# Side-chain swaps in a minibinder against arsenate reductase

The target was arsenate reductase from Bacteroidota.

Target sequence: MKFFTLPTCKTCQRIDADLQPAACGAEIRDIKASGVKAEEVDAMKAHAGSYEALFSRRAMKFRSMGLADMDLGEQDYRRLIIEEYTFLKRPVLLTDDGVFAGSAKASVEGARAALKG

Starting binder: QHHLSASSKRLMRLYKKLLKPIIKEYYKDEEDYGEESIEELFEEVDDMDNEKEILKIMNFYLKEVLKRKALQ

A model of the two together, with the target as the first chain:
Amino acid sequence: MKFFTLPTCKTCQRIDADLQPAACGAEIRDIKASGVKAEEVDAMKAHAGSYEALFSRRAMKFRSMGLADMDLGEQDYRRLIIEEYTFLKRPVLLTDDGVFAGSAKASVEGARAALKG
Amino acid sequence: QHHLSASSKRLMRLYKKLLKPIIKEYYKDEEDYGEESIEELFEEVDDMDNEKEILKIMNFYLKEVLKRKALQ
Repeated sequence: MKFFTLPTCKTCQRIDADLQPAACGAEIRDIKASGVKAEEVDAMKAHAGSYEALFSRRAMKFRSMGLADMDLGEQDYRRLIIEEYTFLKRPVLLTDDGVFAGSAKASVEGARAALKG
Repeated sequence: QHHLSASSKRLMRLYKKLLKPIIKEYYKDEEDYGEESIEELFEEVDDMDNEKEILKIMNFYLKEVLKRKALQ
């Protein structure tokens, strides 16, 4: 299991404190320090059904790079997440059986259930 | 990640301090951008460590804010 997080993000800090993923055996991945590997994004997409489901439109660069005016496809979302960590919804729990991305209640509860086993 | 000199660190802090109110003004009327979303944007600003990127982003948002004020 891998828990992709941003240590300076208060939302990620709250979810980390709540779920205790390291204590549950998850590898903690700092997405600013290490980025996200292509193989990891591909594994997330395999469970999520799309790269768009992993993509955050809330990042500053979504507007400043003009992306809001573009017709983005799956390979664009994939490339952007790999190139720039702020485009990945955060945090993400990736397991062999699922992916739980972002701070929505359903995602956090899904991650909680997955960490229990 | 680059190690920044003391002068570059001070300049980065100044740019971040200037960028935050510009970001807040740009997003004040955006649907789905409440106080929590603005706080996350401020966290994103604080995480920036590339001077050229900060200036590029600041130039974009400042131009958009000035355009909106000129239309009012």

All structures and effects described here came from computed predictions of the interface, not from measurements.

## 1. L14→K, I23→L, E44→D and D47→N

This mutant came out far behind the starting design, the first baseline, in the prediction. Originally, binder I23 and E44 lay against target M60, binder D47 hydrogen-bonded to target T8, and binder L14 had no steady partner. The mutant could not be placed reliably on the target, so no single swap could be blamed.

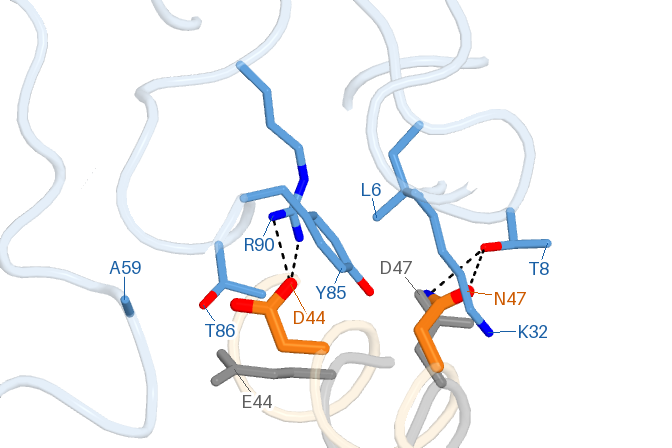
E44→D and D47→N near target T8, K32, T86 and R90, with old side chains gray, new ones orange and target residues blue. These views use one predicted model apiece and draw its polar contacts as dashes; the text follows the consensus of the predictions, so the two can differ.

## 2. I23→L, Y33→Q, E43→L and D49→E

These swaps were predicted to impair binding severely. In the baseline, binder E43 touched target C9 and K10, and binder D49 formed a salt bridge with target K32. No dependable complex emerged. Sharing I23→L with the first mutant made that swap a suspect, without isolating it.

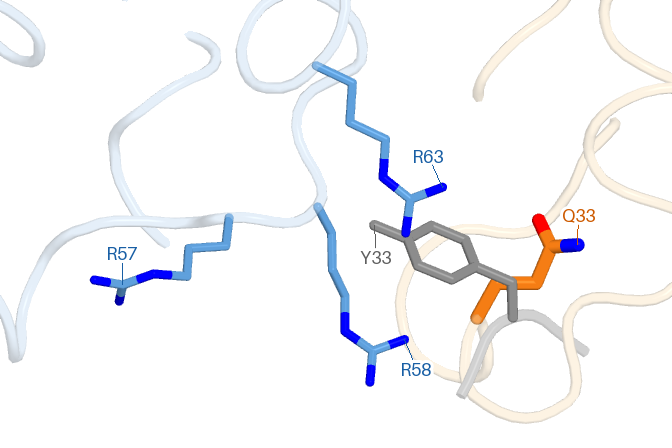
Y33→Q near target R57, R58 and R63.

## 3. Y33→W and E53→D

The pair was predicted to be harmless but no help, and was not kept. Tryptophan in the binder's loop rested on target R58, which tyrosine had only grazed. The shorter acid at binder position 53 preserved the salt bridge to target K61, suggesting some freedom in length there.

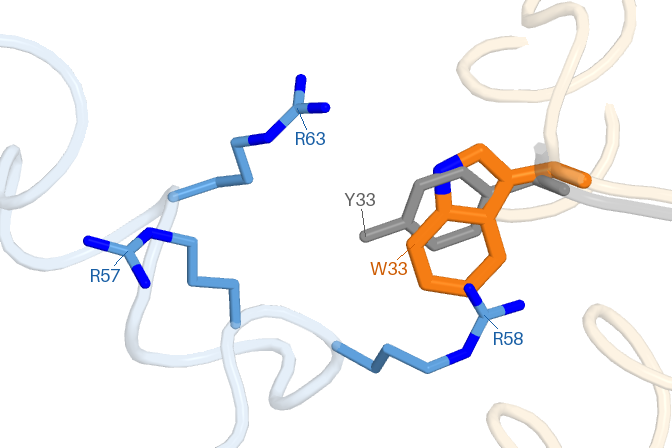
Y33→W beside target R57, R58 and R63.

## 4. E44→D and D47→N

Predicted to improve binding, this mutant became the baseline. In the binder's second helix, E44 had touched target A59, M60 and T86; D44 kept T86 and formed a salt bridge with target R90. Binder N47 retained the hydrogen bonds to target T8 and K32, while its packing moved from T8 to K32.

The new charge pair may explain the gain, though neither swap was tested alone. Both had appeared in the first mutant, which pointed to L14→K, I23→L or both as the trouble there.

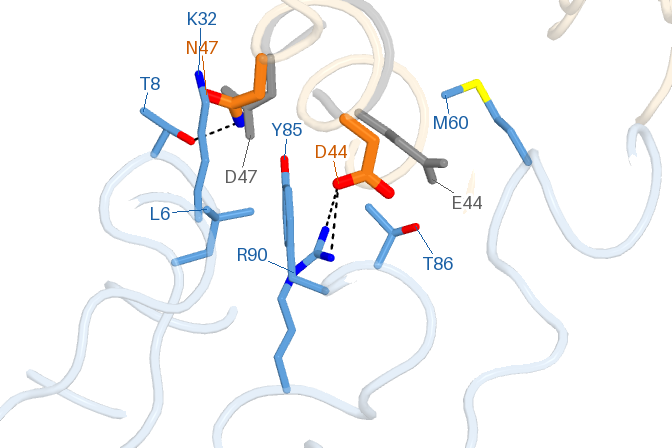
E44→D and D47→N among target T8, K32, M60, T86 and R90.

## 5. D49→L

This swap was computed to be strongly unfavorable. Leucine could not reproduce the salt bridge from the binder's loop aspartate to target K32, and the mutant had no reliable placement. That charge pair probably helped anchor the loop.

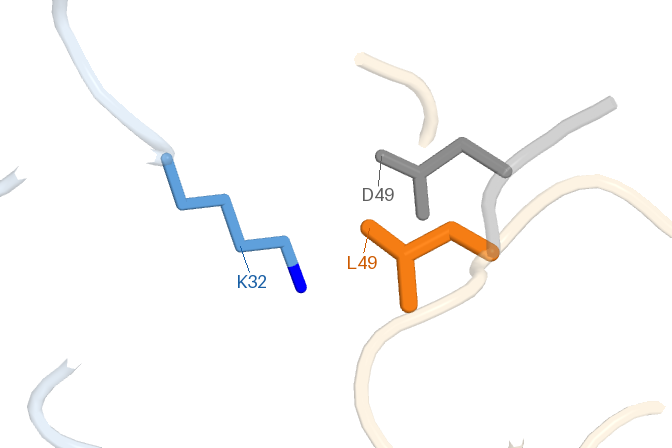
D49→L beside target K32.

## 6. E43→V

The valine mutant came out ahead in the prediction and became the baseline. On the binder's second helix, glutamate had touched target C9 and hydrogen-bonded to the backbone of target K10. Valine instead nestled against target T8 and C9, suggesting that a compact nonpolar group suited this loop. Elsewhere, binder Y26 gained packing against target R63, and the backbone of binder E40 gained a hydrogen bond to target R90.

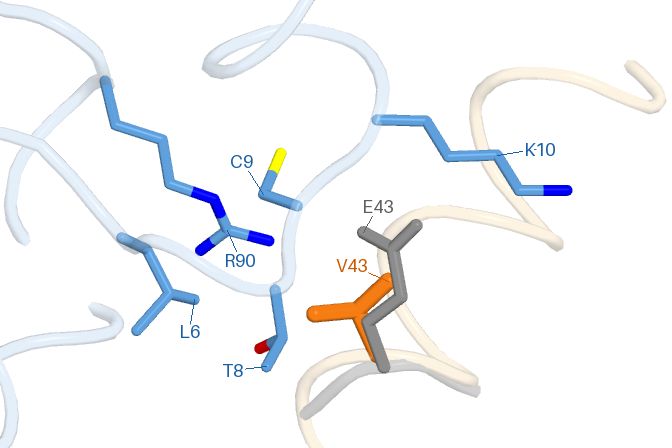
E43→V near target T8, C9, K10 and R90.

## 7. F60→N

Asparagine here was predicted to be very harmful. The phenylalanine on the binder's third helix had lain against target R63 and S64, and without it no convincing complex formed. A small polar amide presumably could not replace the ring's broad packing surface.

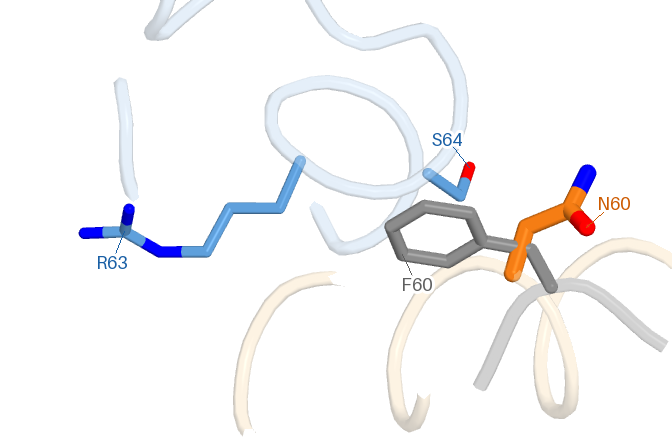
F60→N beside target R63 and S64.

## 8. V43→M and F60→D

The prediction put this mutant far behind the baseline, with its position on the target unresolved. It lengthened the side chain facing target T8 and C9 and again removed the ring beside target R63. Losing that ring may have sufficed, despite an acid's potential to pair with arginine, so methionine's own effect remained unknown.

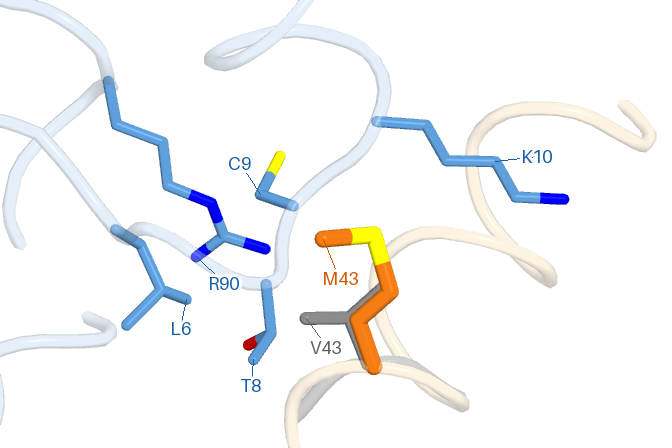
V43→M, with the mutant laid onto the earlier design's pose, near target T8, C9 and K10.

## 9. Y61→R

This swap was predicted to impair binding greatly. Binder Y61, on the third helix, had packed against target M60 and hydrogen-bonded to its backbone. The mutant gave no trustworthy arrangement. Arginine likely lost the aromatic fit around methionine while bringing positive charge toward an already basic patch.

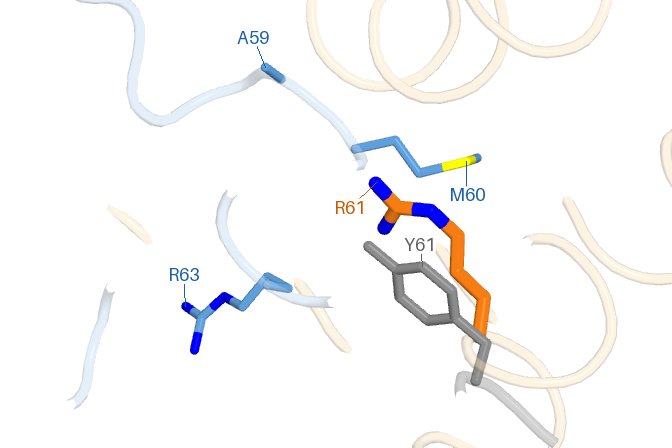
Y61→R near target A59, M60 and R63.

## 10. Y26→K

Lysine was computed to be highly unfavorable. Tyrosine on the binder's first helix had both hydrogen-bonded to and leaned on target R63; lysine found no lasting partner, perhaps because like charges repel. Binder L41 and F42 came against target M60 as binder I23 left it, but the new contacts did not compensate.

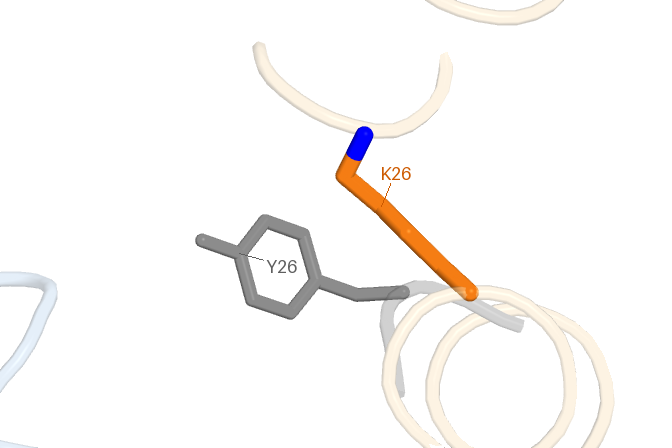
Y26→K, with the old binder laid onto the new pose and no target residue close enough to draw.

## 11. D49→Y

This mutant fell far behind in the prediction. Instead of pairing with target K32, the new loop residue touched target K61 and hydrogen-bonded to target E84. The binder shifted, and its Y26, Y27 and E30 lost interactions with target R63. As with leucine, the result suggested that the acid at position 49 helped hold the binder in register.

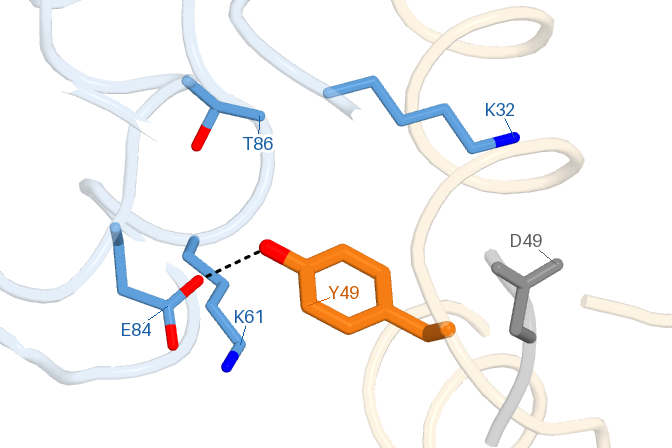
D49→Y among target K32, K61, E84 and T86.

## 12. L41→D and V43→N

Together these second-helix swaps were predicted to be very harmful. Binder L41 had only brushed the target, whereas D41 formed a salt bridge with target R58 and touched target M60. Binder N43 traded valine's packing for a hydrogen bond to the backbone of target T8. Meanwhile, binder Y26, Y27 and E30 again lost interactions with target R63, a cost that apparently outweighed the new polar contacts.

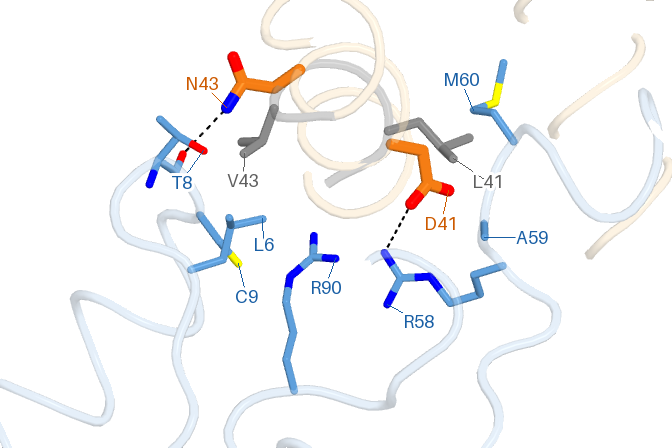
V43→N and L41→D near target T8, C9, R58 and M60.

## 13. I23→R, E30→D, L41→I and N47→L

The combination was computed to be strongly unfavorable. It shortened the binder acid that paired with target R63, removed the amide facing target T8, and put a charge where isoleucine had met target M60. With no credible complex, these possible causes could not be separated.

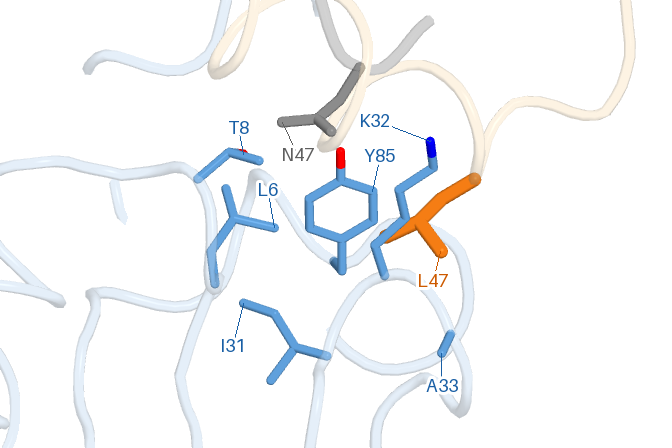
N47→L, with the mutant laid onto the earlier design's pose, near target T8, K32 and Y85.

## 14. L41→V, D44→Y, N47→Q and E53→D

These swaps left the mutant far behind in the prediction, without a well-defined binding position. Tyrosine could not maintain the salt bridge from binder D44 to target R90, a plausible but unproven cause. E53→D seemed a less likely culprit, having been tolerated in the third mutant.

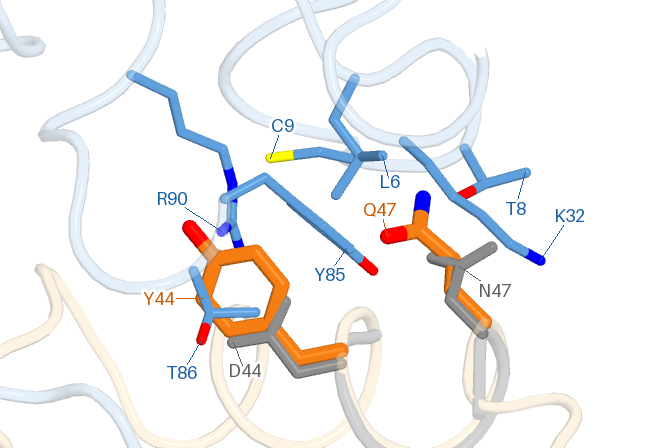
D44→Y and N47→Q, with the mutant laid onto the earlier design's pose, near target T8, K32, T86 and R90.

## 15. S37→D, V45→A, E53→D and Y61→F

This mutant came out about level in the prediction, and the baseline stayed. Binder D37 replaced a hydrogen bond to target R58 with a salt bridge, and binder D53 still paired with target K61. Binder A45 scarcely reached target M60, while binder L41 gained contact with it. Binder F61 lost tyrosine's hydrogen bond but lay against target M60 and R63, suggesting that the ring mattered more than the hydroxyl, although the swaps could have offset one another.

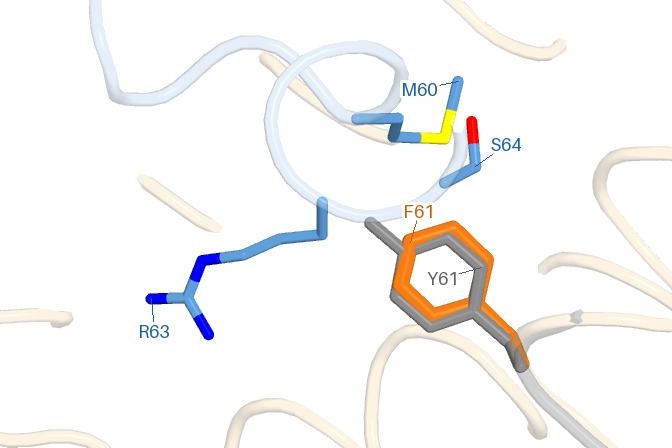
Y61→F beside target M60, R63 and S64.

## 16. S37→Q, I54→L, I57→V and K63→G

These swaps were predicted to improve binding, and all were kept. Binder Q37 lay against target R58, to which serine had hydrogen-bonded. On the binder's third helix, V57 touched target K61 as isoleucine had, while positions 54 and 63 had no steady target contact before or after. The contacts did not explain the gain.

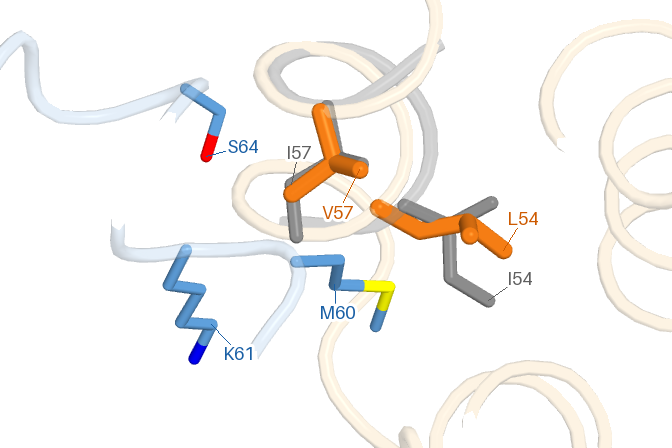
I57→V and I54→L near target M60, K61 and S64.

## The best design and what the target favored

The sixteenth mutant was the best overall, far ahead of the start in the prediction and with a confidently modelled interface. It carried S37→Q, E43→V, E44→D, D47→N, I54→L, I57→V and K63→G.

Final binder: QHHLSASSKRLMRLYKKLLKPIIKEYYKDEEDYGEEQIEELFVDVDNMDNEKELLKVMNFYLGEVLKRKALQ

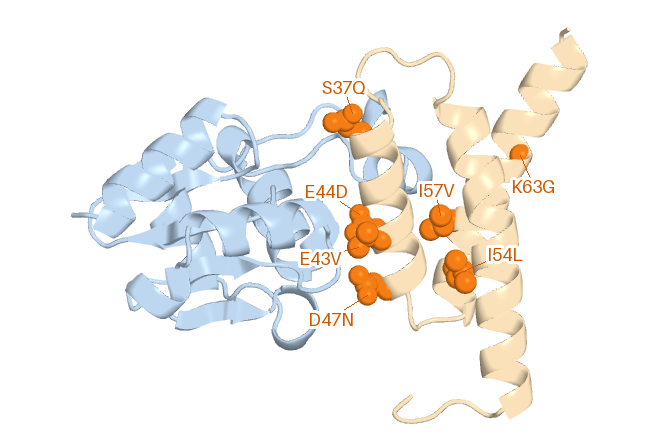
The whole final complex, with the target pale blue, the binder pale orange and side chains that differ from the start as orange spheres.

The predictions favored binder acids facing the target's basic residues: E30 for target R63, D44 for target R90, D49 for target K32, and either acid at position 53 for target K61. Single swaps supported this most directly at position 49. They also favored aromatic rings at binder positions 26, 60 and 61, gathered around target M60, R63 and S64, with phenylalanine apparently acceptable at 61. Near target T8 and C9, the preferred binder residues were a compact valine at 43 and, in company with D44, asparagine at 47.

The changes to avoid, by these predictions, were replacing those rings with charged or small polar side chains, exchanging binder D49 for a bulky neutral residue, and gaining new contacts at the expense of the hold on target R63. Binder I23 also merited caution, since every mutant that changed it fell far behind, though always with other swaps present.